The target is VV0948, a UPF0319 family protein from Vibrio vulnificus; the sequence here may cover just one domain. The binding site spans several strands, with neighbouring loops and helical residues.

Target sequence: ANLTLQKEITPQIVNGEGVTLQEVHNGNRIELKPGHNQIAVTIGQIVFEDGKRRKFDSQPLLLEFVAKPEQALTLEYGKFRTIDDAKKFENNPTVHLTDAQGNPVAFTMVQLYKGGLQGFRDYEREVADYNAQKAQKADSAPLVNHDPKAMDLKTAFKEMTRQEQQAFMQWAMQNLK

Starting design, a 71-residue minibinder with two helices: SDYYELYREMLQELYQFFLRYLAFARAGLASEDNPEFQRFMRQFQRNMFEYQRMYEQLAELEAEEEEEQQQ

The binder's first helix runs past target Arg53, Lys55 and Phe120, while its second crosses target Gln12, Thr10 and Ile46. All structures and outcomes here are computed, not measured. Each trial modifies the reference, the best design so far, and is compared with it.

## Trial 1: Arg46

With serine in place of binder Arg46, predicted affinity falls. Arginine hydrogen-bonds to target Gln12 and the backbone of Val19. Serine is probably too short to do so, although the variant's placement is too uncertain to assign contacts.

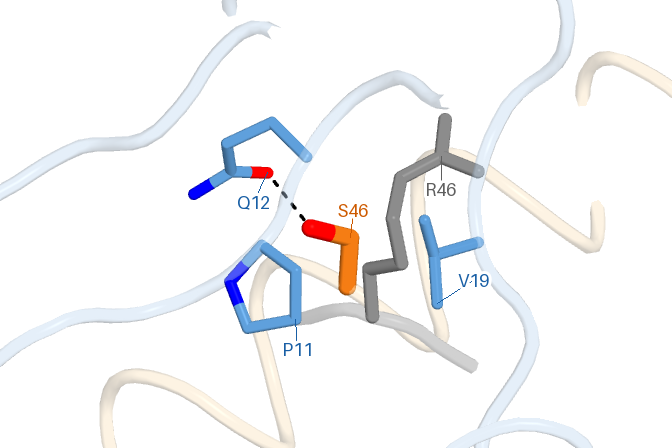
Serine (new, orange) in place of binder Arg46 (old, gray), with target Pro11, Gln12 and Val19 (blue). Each close-up shows one of several predicted models, with close polar atoms joined by dashes; the description keeps to bonds found in a majority of the models.

## Trial 2: Ala27

Phenylalanine in place of binder Ala27 leaves predicted affinity about the same. Alanine has no consistent partner, and the ring only grazes target Ala156, apparently burying little. The starting design remains the reference.

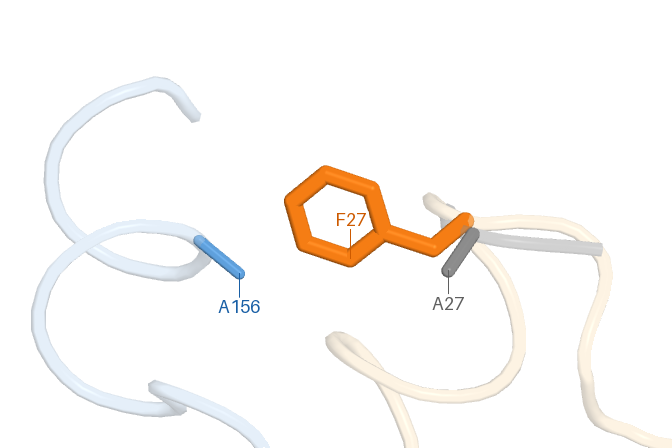
Phenylalanine in place of binder Ala27, with target Ala156.

## Trial 3: Phe24

Isoleucine in place of binder Phe24 makes little difference to predicted binding and is not kept. Neither hydrophobic side chain consistently reaches the target.

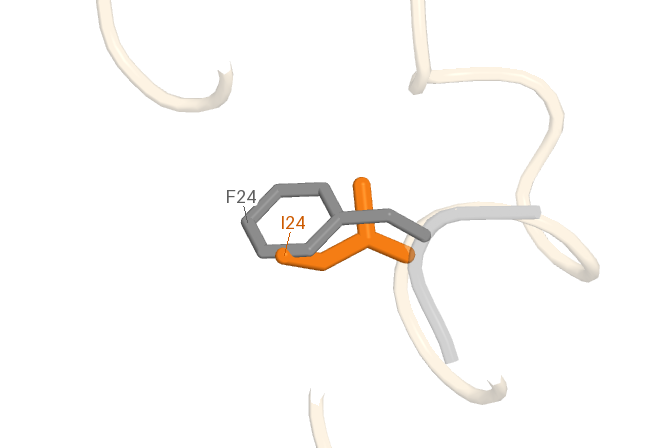
Isoleucine in place of binder Phe24, with no target residue nearby.

## Trial 4: Arg20

With methionine in place of binder Arg20, predicted affinity holds steady. A hydrogen bond to target Gln118 disappears, but methionine still lies against target Phe120, suggesting the bond is dispensable. Arginine stays.

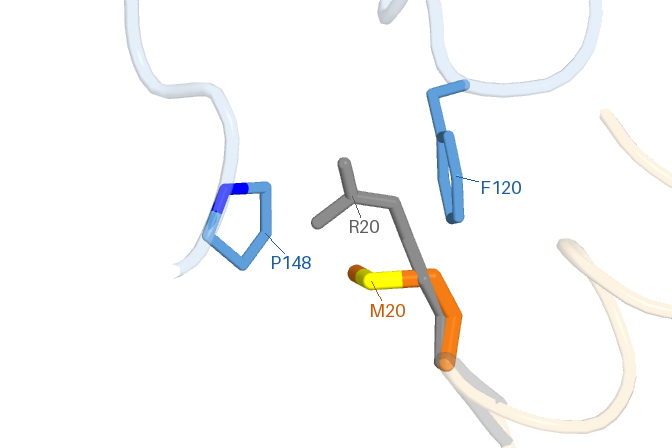
Methionine in place of binder Arg20, with target Phe120 and Pro148.

## Trial 5: Met54

Leucine in place of binder Met54 gives a slightly better predicted binder, which becomes the reference. Methionine touches target Gly44, Gln45, Ile46 and Lys55. Leucine keeps only Gln45 and Lys55, while binder Gln57 gains contact with target Gln45. A compact, less flexible side chain may settle more easily against these strands.

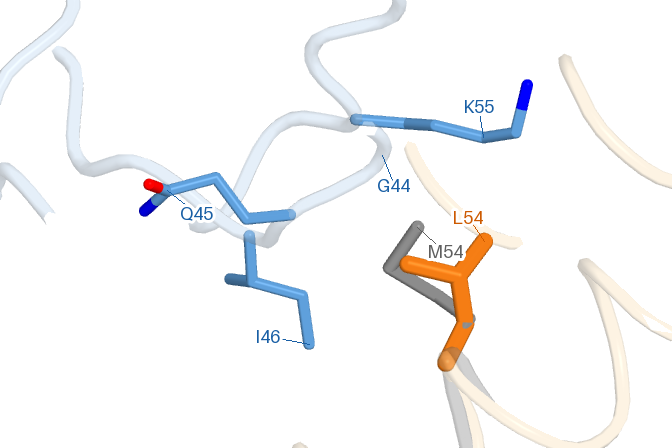
Leucine in place of binder Met54, with target Gly44, Gln45, Ile46 and Lys55.

## Trial 6: Phe49

With tryptophan in place of binder Phe49, predicted affinity rises slightly. Both rings contact target Thr10, Leu21 and Val24, but tryptophan trades target Gly27 for Pro11. Its broader face plausibly covers this largely nonpolar patch better, and it is carried forward.

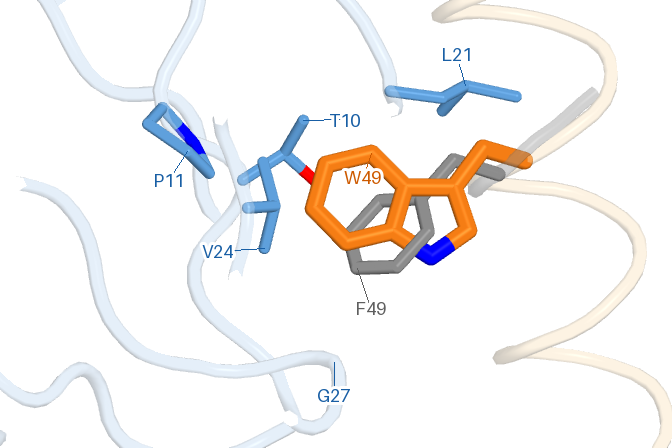
Tryptophan in place of binder Phe49, with target Thr10, Pro11, Leu21 and Val24.

## Trial 7: Asp2 and Arg53

Asparagine in place of binder Asp2, with lysine in place of binder Arg53, yields a design predicted to bind more tightly. Position 2 loses its salt bridge to target Arg53 but keeps their backbone hydrogen bond. Lysine retains arginine's hydrogen bond to target Thr10 and adds bonds to the backbone of target Lys7 and Ile9, a natural role for its amino group. Neither substitution can be credited alone; both enter the reference.

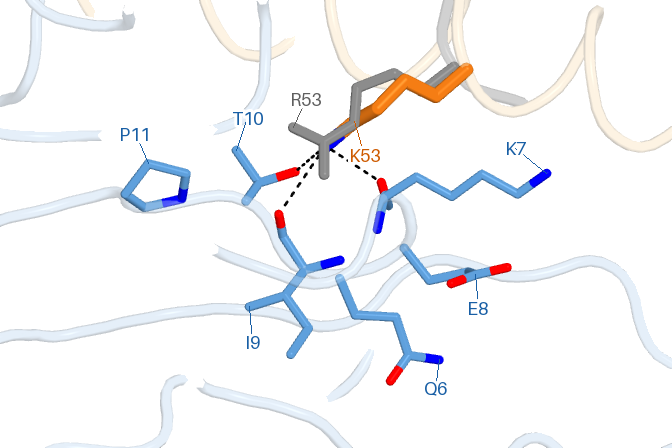
Lysine in place of binder Arg53, with target Lys7, Ile9 and Thr10.

## Trial 8: Leu54

Glutamine in place of binder Leu54 makes a poorer predicted binder. It hydrogen-bonds to target Asp57 and the backbone of Phe56, but abandons leucine's contacts with target Gln45 and Ile46. The new bonds may not repay the cost of stripping water from an amide.

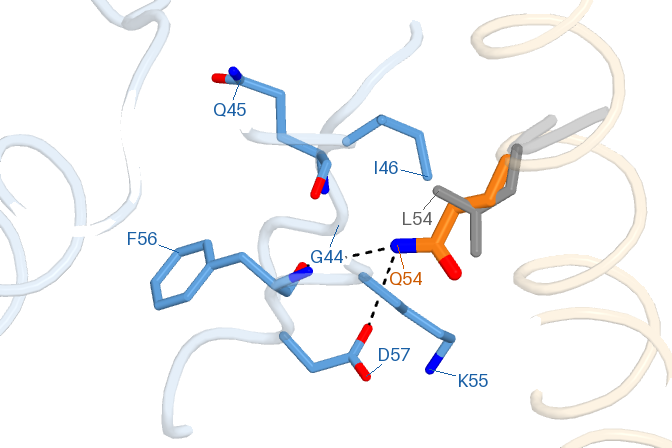
Glutamine in place of binder Leu54, with target Gln45, Ile46, Phe56 and Asp57.

## Trial 9: Glu5 and Arg20

With aspartate in place of binder Glu5 and methionine in place of Arg20, predicted affinity is lower. Position 5 leaves target Arg54 for a salt bridge with target Lys52, and binder Asn2 loses its backbone bond. Methionine keeps target Phe120 and adds Leu153. Its earlier neutrality points toward aspartate as the cause, though the reference has since changed.

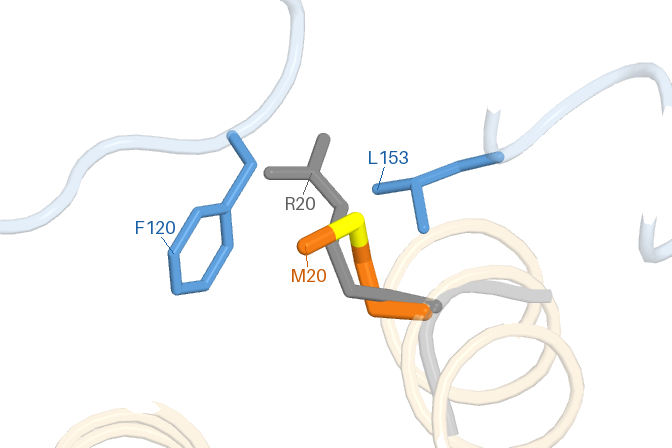
Methionine in place of binder Arg20, with target Phe120 and Leu153.

## Trial 10: Gln45

Tryptophan in place of binder Gln45 leaves predicted affinity essentially unchanged and is not adopted. Contact shifts from target Leu21 to Asn175 and Leu176 near the target's end, with hydrogen bonds to Asn175. New contacts need not bring a net gain.

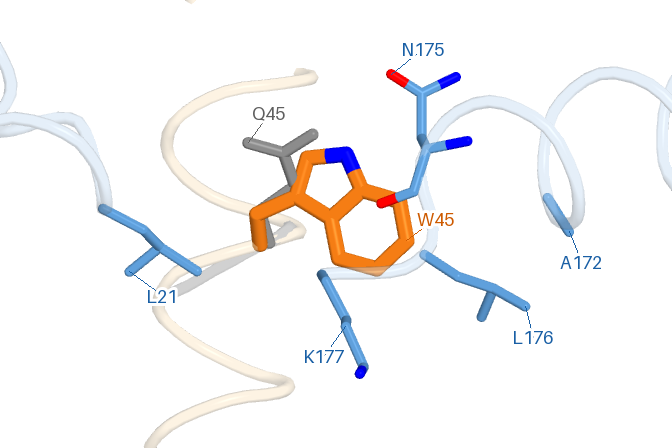
Tryptophan in place of binder Gln45, with target Leu21, Asn175 and Leu176.

## Trial 11: Tyr3

With tryptophan in place of binder Tyr3, the design is less likely to bind, by the model. Both rings rest against target Arg53, but only tyrosine hydrogen-bonds to it. Binder Leu54 also parts from target Ile46, so the cost may extend beyond one bond.

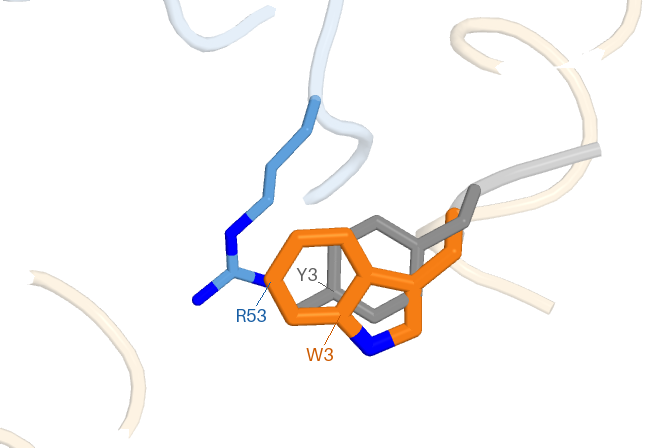
Tryptophan in place of binder Tyr3, with target Arg53.

## Trial 12: Glu65

Aspartate in place of binder Glu65 lowers predicted affinity slightly. The shorter acid preserves the salt bridge to target Arg53, so local contacts do not explain the result. Farther away, binder Arg20, Phe40 and Gln43 lose touch with target Phe120.

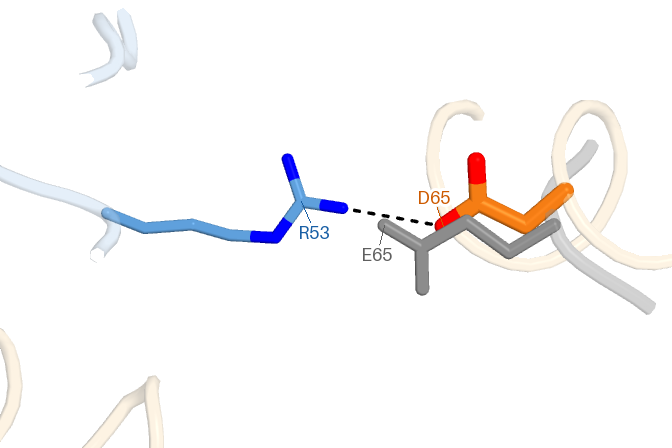
Aspartate in place of binder Glu65, with target Arg53.

## Trial 13: Glu50 and Glu65

Glutamine in place of binder Glu50, with aspartate in place of Glu65, gives a slightly poorer predicted binder. Glutamine keeps target Thr10 and Gln12 but drops the hydrogen bond to Thr42; position 65 keeps its salt bridge. Aspartate alone fares similarly, so glutamine has no clear cost of its own.

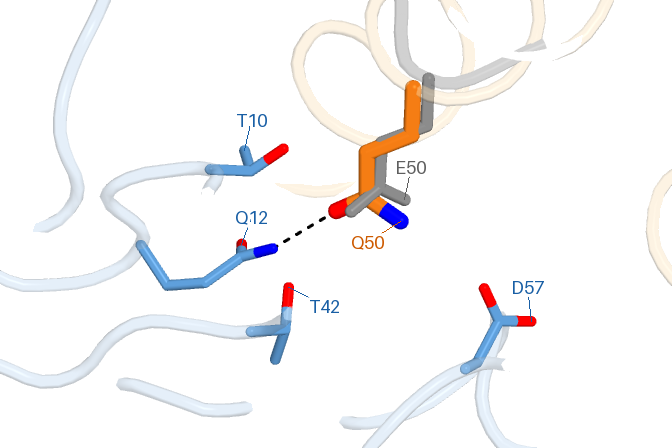
Glutamine in place of binder Glu50, with target Thr10, Gln12 and Thr42.

## Trial 14: Leu54

With tryptophan in place of binder Leu54, predicted affinity falls. The ring retains leucine's partners and adds target Gly44 and Asp57, yet binder Leu6 loses target Ile46, and binder Tyr3 no longer rests on target Arg53. The extra bulk may displace the first helix.

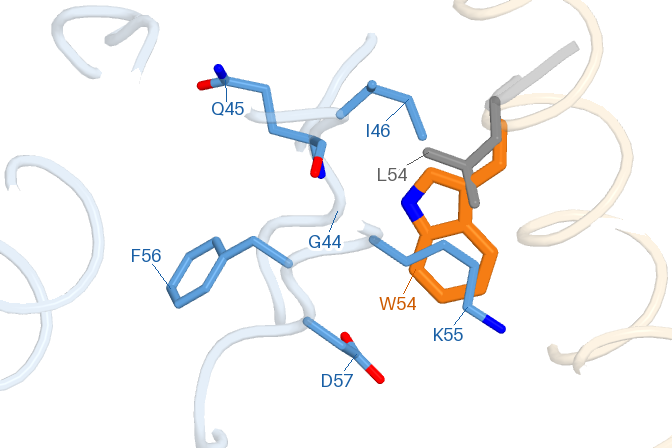
Tryptophan in place of binder Leu54, with target Gly44, Ile46, Lys55 and Asp57.

## Trial 15: Gln57

A design with asparagine in place of binder Gln57 is predicted to bind more weakly. Glutamine hydrogen-bonds to the backbone of target Gly44 and Ile46, whereas asparagine merely brushes that strand. The same amide, on a chain one carbon shorter, apparently cannot reach.

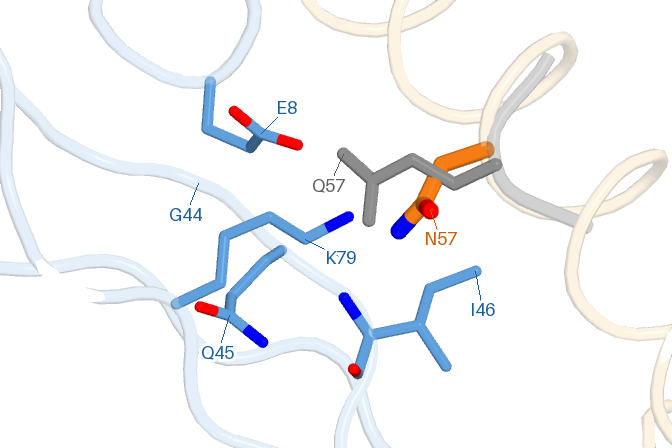
Asparagine in place of binder Gln57, with target Gly44, Gln45 and Ile46.

## Trial 16: Arg42

Glycine in place of binder Arg42 scarcely moves predicted affinity. Contact with target Thr20 and a salt bridge to target Glu124 both vanish, suggesting they contribute little, as is common where water competes for charges. The reference keeps arginine.

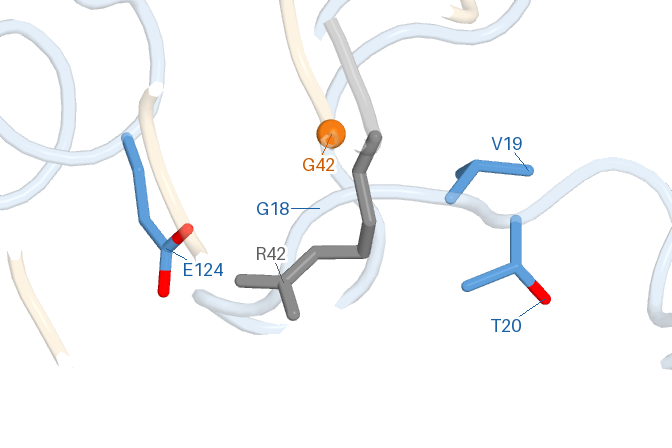
Glycine in place of binder Arg42, with target Thr20 and Glu124.

## Trial 17: Asn2 and Leu54

With aspartate in place of binder Asn2 and glutamine in place of Leu54, predicted affinity is lower. Aspartate regains the salt bridge to target Arg53 but lacks the backbone bond. Glutamine again bonds to target Asp57 and loses Gln45; being unfavorable alone, it could account for the decline.

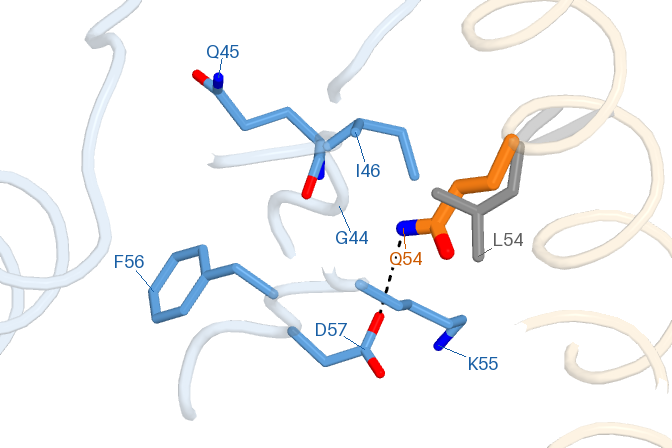
Glutamine in place of binder Leu54, with target Gln45, Ile46, Lys55 and Asp57.

## Trial 18: Arg20 and Gln43

Isoleucine in place of binder Arg20, with leucine in place of Gln43, produces a far poorer predicted binder. Isoleucine still meets target Phe120 and adds Pro148. Glutamine nestles against target Phe120 and Tyr123 and bonds to the backbone of Arg121; leucine only skims this loop, and the binder shifts. Losing that polar anchor is a plausible cause, though neither substitution is tested alone.

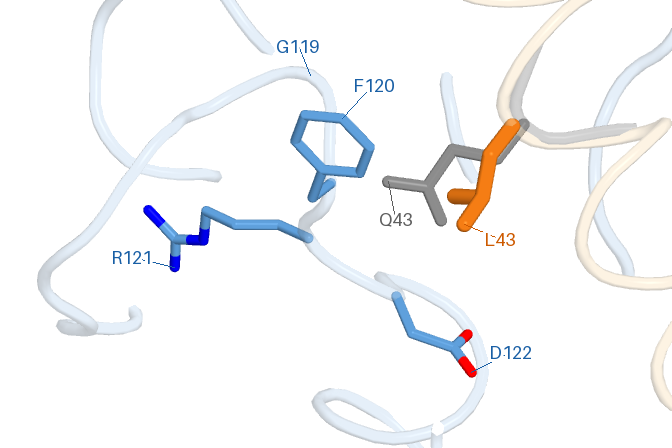
Leucine in place of binder Gln43, with target Gly119, Phe120, Arg121 and Asp122.

## Trial 19: Phe17 and Gln43

With glutamine in place of binder Phe17 and isoleucine in place of Gln43, predicted affinity falls sharply. Position 17 exchanges aromatic contact with target Phe120 for a hydrogen bond to the backbone of target Gly119. Isoleucine loses Gln43's partners and touches only target Asp122. Both substitutions withdraw from Phe120, so either could contribute.

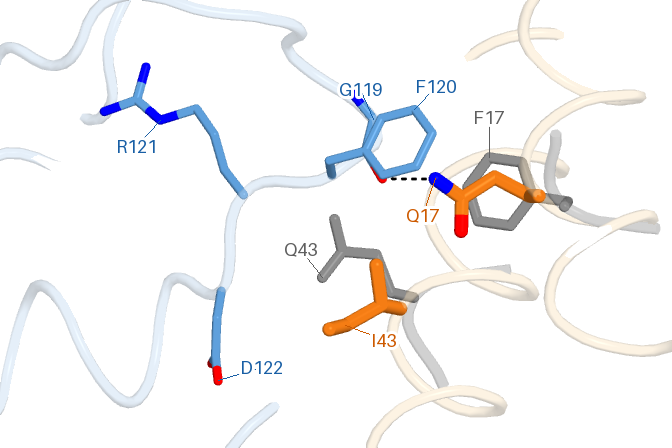
Glutamine in place of binder Phe17 and isoleucine in place of Gln43, with target Gly119 through Asp122.

## What this target favors

The best design is the reference established in trial 7, carrying Asn2, Trp49, Lys53 and Leu54. Its predicted affinity is far higher than the starting design's, and its interface is modelled with moderate confidence.

Final sequence: SNYYELYREMLQELYQFFLRYLAFARAGLASEDNPEFQRFMRQFQRNMWEYQKLYEQLAELEAEEEEEQQQ

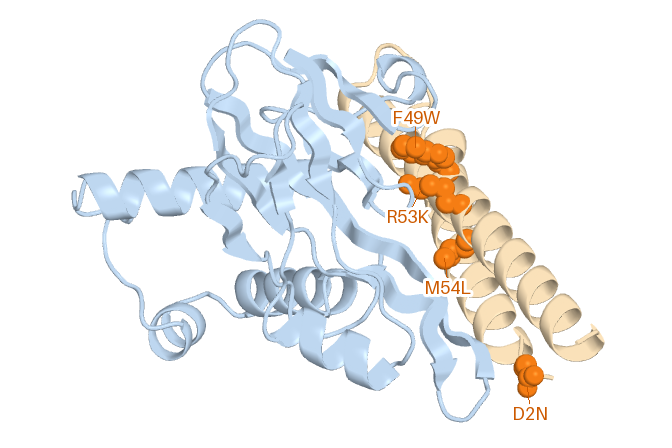
The final complex, with target pale blue, binder pale orange and substituted side chains as orange spheres.

Along the binder's second helix, the predictions favor a broad aromatic at 49 for the patch around target Leu21, and a compact hydrophobic residue at 54 beside target Gln45 and Lys55. They also favor polar side chains long enough to reach the target's backbone: binder Arg46 and Gln57 and, judging only from paired substitutions, Gln43 and Lys53. Elsewhere on the binder, they support Tyr3 and, mildly, Glu65 beside target Arg53; support for Asn2, Glu5 and Phe17 again comes only from pairs.

The predictions argue against shortening binder residues 46, 57 or 65, putting glutamine or tryptophan at 54, and probably putting branched hydrophobic residues at 43. Added bulk at 27 or 45 brings no predicted benefit.